# Nanobody design against a Rhodobacterales plasmid stabilization system protein

The nanobody covers a surface of the target, a plasmid stabilization system protein from Rhodobacterales, where a helix runs into a loop beside a strand. Exposed hydrophobic side chains lie next to arginines, and backbone groups are available for hydrogen bonding. All structures and binding outcomes here are computed, not measured.

Target sequence: MKVIITQTAEDSLEEIYRYKCEYSVAHADDFLSNIYAFTTDNLSVFPRLGRVYNPERGLFRLIYAKAFNIYYTIREQEVFVLFIIDGSISLNQELADPKVPLPEF

Starting nanobody: QVQLVESGGGMVQPGGSLRLSCAASGFTVGNSDMHWVRRAPGKGPEWVSTIYGDGGSTYYADSVKGRFTISRDNAKNTLYLQMNSLKPEDTALYYCAKIDYDPDDGGTVRAYWGQGTQVTVSS

Predicted complex (target, then binder):
Amino acid sequence: MKVIITQTAEDSLEEIYRYKCEYSVAHADDFLSNIYAFTTDNLSVFPRLGRVYNPERGLFRLIYAKAFNIYYTIREQEVFVLFIIDGSISLNQELADPKVPLPEF
Amino acid sequence: QVQLVESGGGMVQPGGSLRLSCAASGFTVGNSDMHWVRRAPGKGPEWVSTIYGDGGSTYYADSVKGRFTISRDNAKNTLYLQMNSLKPEDTALYYCAKIDYDPDDGGTVRAYWGQGTQVTVSS
């Protein structure tokens, strides 16, 4: 199944990357490579690997490295990764709220 | 210790039916998320269907939806795939899979596969 990393997911991941670069560019580069591989390699074969996070919005969640929440949806034989959120420094309740808009993709 | 053995493949004409079985040992099928995945000749793995351990909800790839049915028999510790209205494009090696996902161990994914069973749909 094709895995599409949406612009909003890229933007959210770039925020994490920039924060990590303040400590180590090499570590930040490794993180980026590893989370991309984790997301695409697993979801392309097992799109239902993530747990249902918000059934009304069709959201699933994978957790990477105990703290990074990968939010995605499945539409028309494709996986759309919508956000990657550092759960150690932010609350994820906003994505469960039906009044908070999801990005267009 | 985890072992999966697929069976029930064979040759069938277009429009035919087959039922695949996956005999499991070393774990309880009813407590696990179980998957069917297929590999057509010269292709990478393609997800076919999932049954969740929790509640037994089922999901299908669009290409098989309405034609294939995933099920399990917890007493026999066996996963099934009923395939109806078979098409030449369904020709593949079919695998059942157990996928362990551990977010507490760095998001580690461990996949257990059987040997696969060949399905050939020829006109």

Numbering is sequential along each chain, and residues belong to the nanobody unless marked as the target's. Each round mutates the parent sequence, the best design so far, and is compared with it.

## Round 1: Tyr52Phe + Gly106Leu + Gly107Glu

Tyr52, in the binding loop CDR2, hydrogen-bonds to the backbone of target Arg48. In CDR3, Gly106 pairs backbones with target Ala65, and Gly107 grazes the surface. Predicted binding is about unchanged, and the parent stays.

The old hydrogen bonds disappear and Glu107 finds no partner, but Leu106 rests on target Ala65 and Lys66. New hydrogen bonds from Tyr59 to target Arg48 and from Thr108 to target Ala65 may offset the losses.

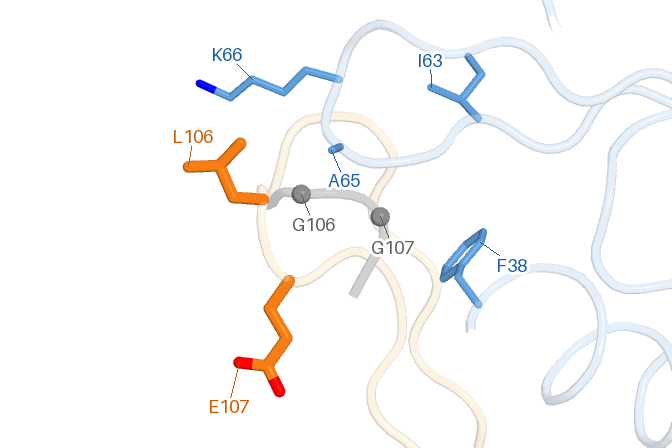
Gly106Leu + Gly107Glu by target Phe38, Ile63, Ala65 and Lys66, with old side chains gray, new ones orange and target residues blue. In every panel, a dashed line is a polar contact in that particular model; some don't hold up in repeat predictions, and the text doesn't count them.

## Round 2: Asp105Gly

Asp105 in CDR3 only brushes target Lys66. Predicted affinity holds about level, so the mutation is not kept. Glycine is just as loosely engaged, suggesting that the aspartate contributes little.

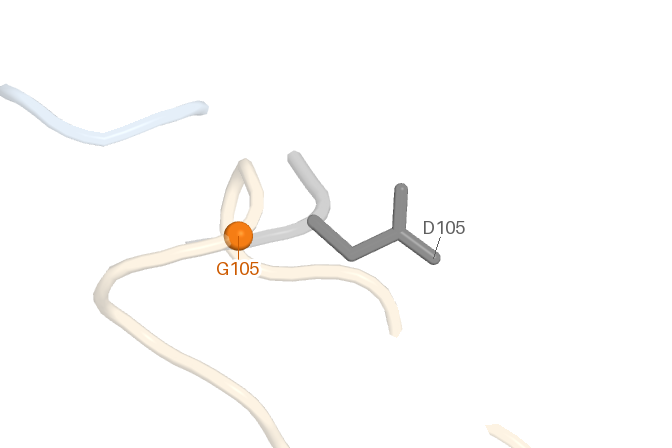
Asp105Gly, with no target residue near enough to draw.

## Round 3: Thr50Val + Gly106Asp + Gly107Gln

Thr50 in CDR2 lies against target Arg48, Gly106 bonds to the backbone of target Ala65, and Gly107 skims target Phe38, Ile63 and Ala65. Predicted affinity rises, and this becomes the parent sequence.

Val50 still meets target Arg48, while Asp106 has no lasting contact. Gln107 reaches target Tyr64, and Ala111 settles on target Phe46. The added packing may help, but this round cannot credit any single mutation.

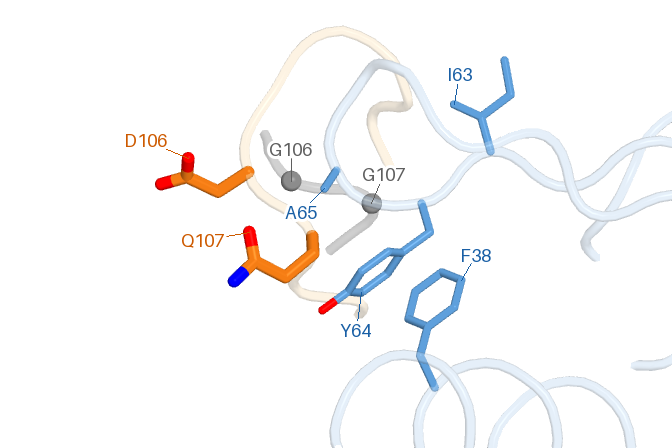
Gly106Asp + Gly107Gln near target Phe38, Ile63, Tyr64 and Ala65.

## Round 4: Tyr52Glu + Asp105Trp + Val109Ser

Besides its hydrogen bond, Tyr52 now leans on target Arg51. Asp105 grazes target Ala65 and Lys66, and Val109 in CDR3 nestles among target Phe38, Asn42 and Leu49. The variant underperforms in silico.

Glu52 forms a salt bridge with target Arg51, Ser109 hydrogen-bonds to target Asn42, and Trp105 finds no steady partner. The polar gains probably fail to repay the lost hydrophobic packing.

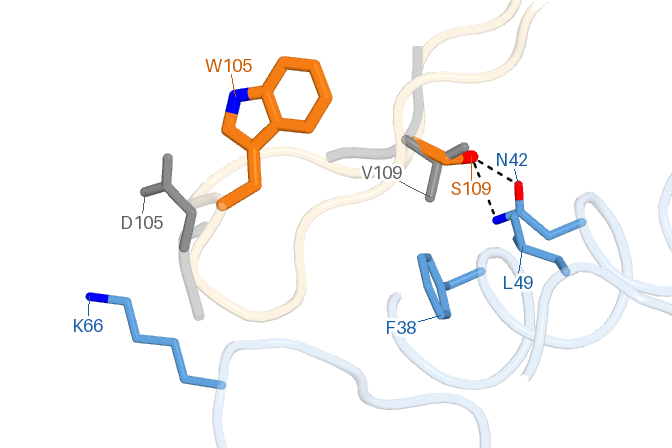
Asp105Trp + Val109Ser with target Phe38, Asn42, Leu49 and Lys66.

## Round 5: Tyr59Leu

Tyr59 in CDR2 rests against target Arg48. Predicted binding is far weaker. Leucine still touches that arginine, but Val50 no longer does. A flat aromatic ring may support the arginine in a way that a branched chain cannot.

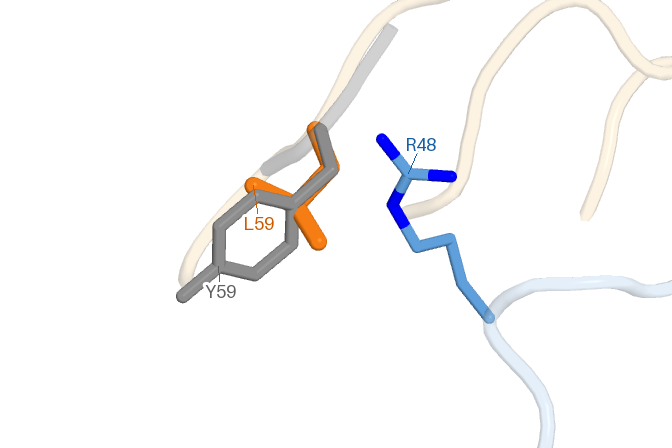
Tyr59Leu beside target Arg48.

## Round 6: Tyr101Glu

Tyr101 in CDR3 covers target Leu49 and Leu62 and hydrogen-bonds to the backbone of target Ile63. Predicted affinity falls. Glu101 merely brushes target Lys66, and Pro103 loses its hold on target Ile63 and Lys66. A carboxylate likely suits the leucine patch poorly, unsettling the loop.

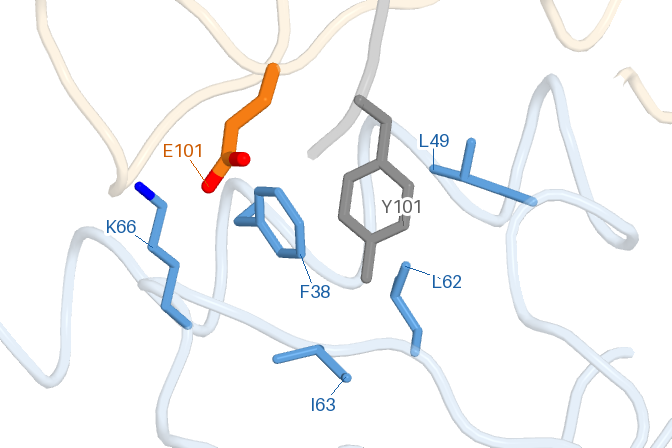
Tyr101Glu with target Leu49, Leu62, Ile63 and Lys66.

## Round 7: Tyr52Trp + Ile99Pro + Tyr101Arg

Tyr52 engages target Arg48 and Arg51, Ile99 in CDR3 touches target Phe46, and Tyr101 spans target Leu49, Leu62 and Ile63. The combination comes out behind in the prediction.

Trp52 shifts to target Val52, and Pro99 contacts target Phe46 and Leu49. Arg101 keeps the backbone hydrogen bond but gives up the leucines, and Pro103 again detaches. That bond alone may be insufficient, though the mutations' effects cannot be separated.

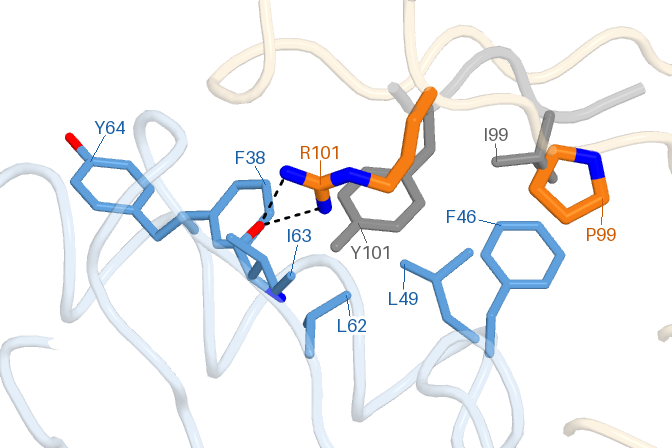
Ile99Pro + Tyr101Arg with target Phe46, Leu49, Leu62 and Ile63.

## Round 8: Pro103Asp

Pro103 in CDR3 sits on target Ile63 and shares a backbone hydrogen bond with target Lys66. Modelled binding is weaker. Aspartate keeps neither contact, so proline plausibly supplies both a nonpolar surface and the stiffness to align the backbone.

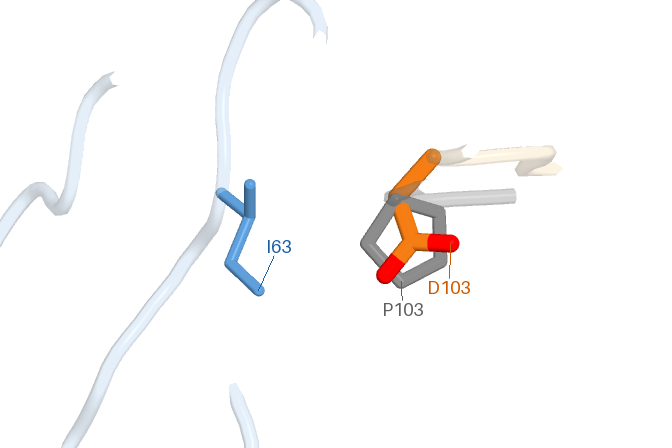
Pro103Asp beside target Ile63.

## Round 9: Ile99Val

Ile99 presses against target Phe46. Valine outperforms it in silico and enters the parent sequence. The same phenylalanine remains its partner, so the contacts do not explain the gain; the smaller side chain may simply fit more easily.

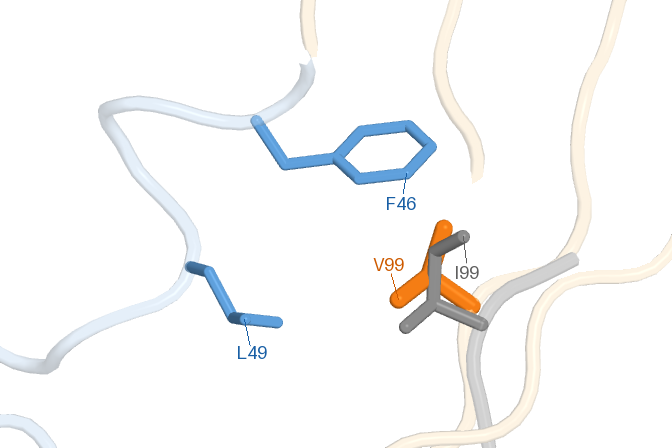
Ile99Val by target Phe46 and Leu49.

## Round 10: His35Arg

His35 in CDR1 also borders target Phe46. With arginine, predicted affinity falls. Arg35 retains the contact but Ala97 loses its own to that ring, perhaps because the long, charged side chain disturbs the pocket.

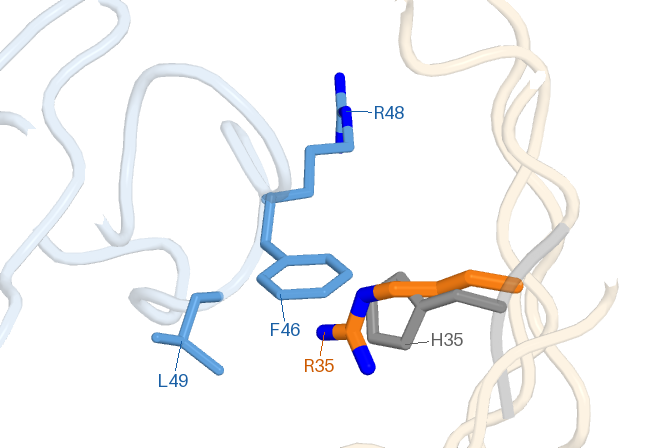
His35Arg with target Phe46, Arg48 and Leu49.

## Round 11: Val50Thr

Val50, which touches target Arg48, returns to its starting identity. The reversion comes out behind in the prediction.

Threonine keeps the contact, and Trp47, Tyr52 and Val99 even gain packing. The two side chains are similar in shape, so a methyl probably suits this spot better than a hydroxyl. This suggests Thr50Val contributes to the gain in round 3.

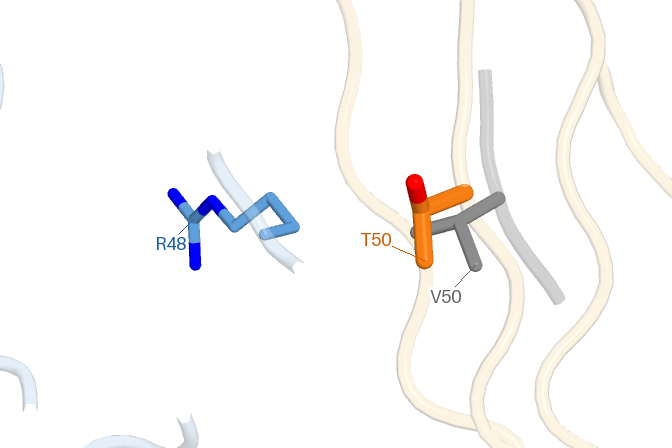
Val50Thr beside target Arg48.

## Round 12: Pro103Ser + Asp106Gly + Val109Gly

Pro103 holds target Ile63 and Lys66, Asp106 grazes that lysine, and Val109 meets target Phe38, Asn42 and Leu49. Predicted affinity falls sharply. The replacements make only glancing contacts. Despite new packing elsewhere, CDR3 likely suffers from lost nonpolar surface and added flexibility.

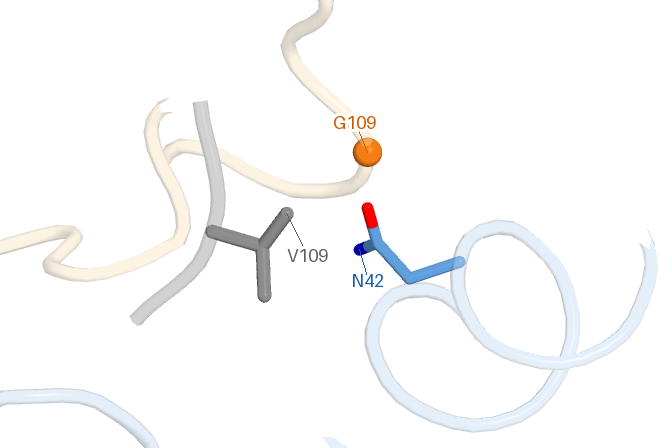
Val109Gly near target Asn42, with the old binder overlaid on the new pose.

## Round 13: Tyr52Leu

Tyr52 bonds to the backbone of target Arg48 and lies against target Arg51. Leucine underperforms in silico. It makes no steady contact, and the salt bridge from Asp54 to target Arg51 breaks, although Tyr101 now touches that arginine. The ring at 52 may help position the arginine for pairing.

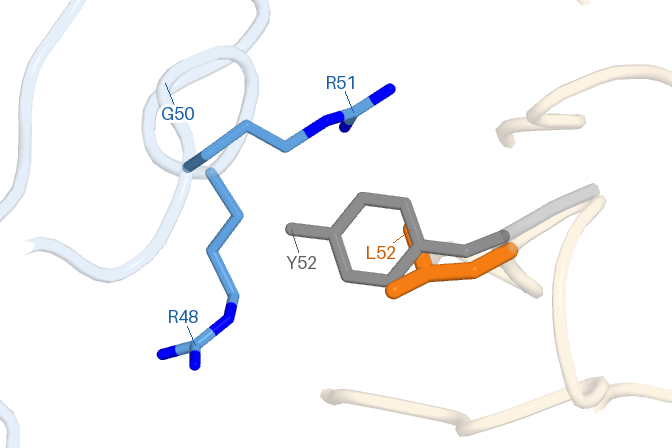
Tyr52Leu with target Arg48, Gly50 and Arg51.

## Round 14: Ala97Tyr

Ala97, at the base of CDR3, abuts target Phe46. Predicted binding is weaker. Tyrosine finds no stable contact, and framework Trp113 loses target Val45 and Phe46. There is probably too little room for a ring here.

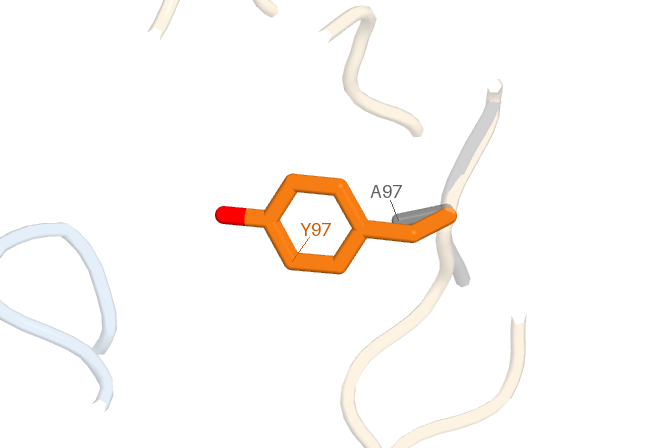
Ala97Tyr, with the old binder overlaid on the new pose and no target residue near enough to draw.

## Round 15: Tyr52Asp + Val99Ile + Thr108Tyr

Tyr52 contacts target Arg48 and Arg51, and Val99 meets target Phe46. Thr108 in CDR3 touches target Phe38 and bonds to the backbone of target Ala65. The variant comes out far behind in the prediction.

Ile99 keeps its partner, while Tyr108 spreads over target Phe38, Tyr64 and Ala65 without the hydrogen bond. Asp52 is unengaged, and Asp33 and Asp54 lose their salt bridges to target Arg51. Crowding acidic groups together may be costly, on top of undoing round 9.

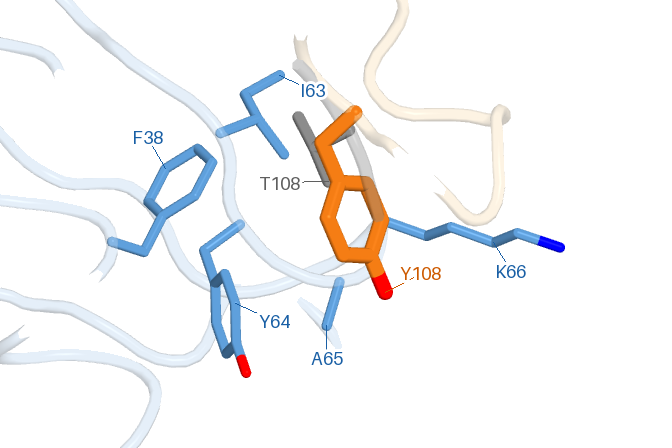
Thr108Tyr with target Phe38, Tyr64 and Ala65.

## Round 16: His35Met + Val99Ile + Pro103Asp

His35 and Val99 flank target Phe46, while Pro103 engages target Ile63 and Lys66. Predicted binding is much weaker.

Met35 and Ile99 stay on the phenylalanine, but Asp103 hardly reaches the target, and Tyr101 leaves target Leu62 and Ile63. Ile99 and Asp103 are each disfavored in single comparisons, so methionine's role is unclear.

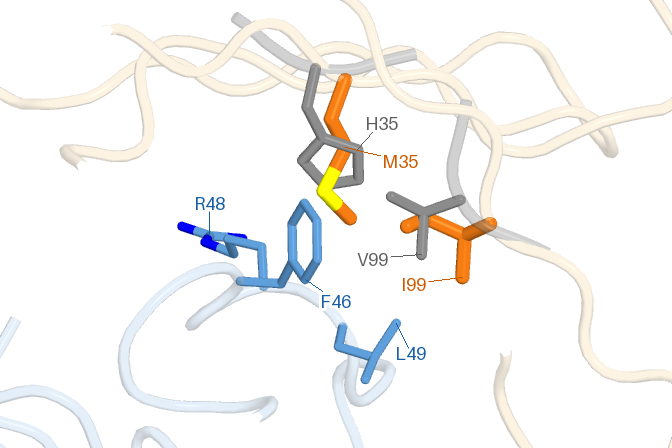
His35Met + Val99Ile with target Phe46, Arg48 and Leu49.

## Round 17: Tyr52Ile

Tyr52 links the backbone of target Arg48 with target Arg51. Predicted affinity falls. Like leucine, isoleucine fails to engage and Asp54 loses its salt bridge, suggesting that hydrophobic bulk alone cannot replace the ring.

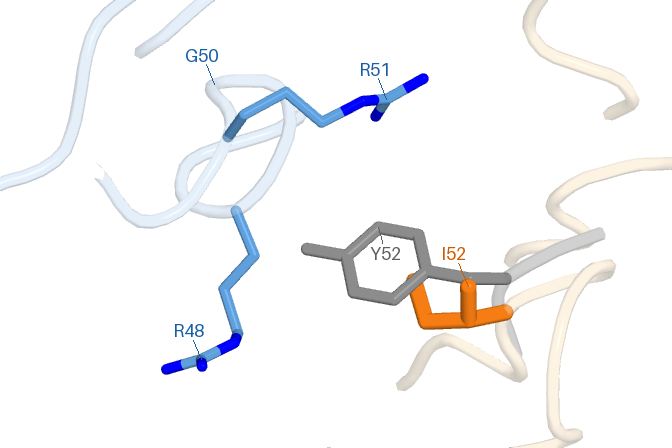
Tyr52Ile with target Arg48, Gly50 and Arg51.

## The resulting design

The best design comes from round 9 and carries Thr50Val + Ile99Val + Gly106Asp + Gly107Gln. Its predicted binding is far stronger than the starting nanobody's, with moderate confidence in the modelled interface. Neither Asp106 nor Gln107 holds a steady contact in the final model, so their contribution remains uncertain.

Final sequence: QVQLVESGGGMVQPGGSLRLSCAASGFTVGNSDMHWVRRAPGKGPEWVSVIYGDGGSTYYADSVKGRFTISRDNAKNTLYLQMNSLKPEDTALYYCAKVDYDPDDDQTVRAYWGQGTQVTVSS

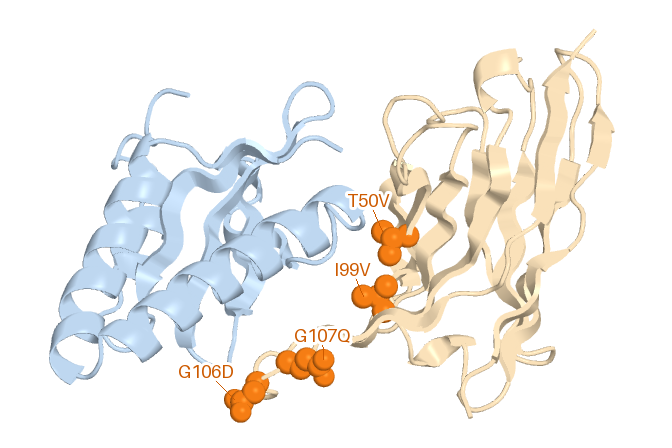
The final complex, with the target pale blue, the binder pale orange and side chains changed from the start as orange spheres.

## What this target wants

Around target Phe46, the predictions favor a close-fitting pocket: small Ala97 and Val99 alongside His35, Ala111 and the framework's Trp47 and Trp113. At target Arg48, they favor nonpolar Val50 and aromatic Tyr59. Target Arg51 pairs with acidic Asp33 and Asp54, apparently helped by Tyr52, where phenylalanine may be tolerated but appears only with other mutations.

Across target Phe38, Leu49 and the stretch from Leu62 to Lys66, the predictions favor hydrophobic packing from Tyr101, Pro103, Thr108 and Val109, reinforced by hydrogen bonds to the target backbone. They disfavor extra bulk at 97 or 99, arginine at 35, aliphatic replacements at 52 or 59, and acidic side chains at 101 or 103.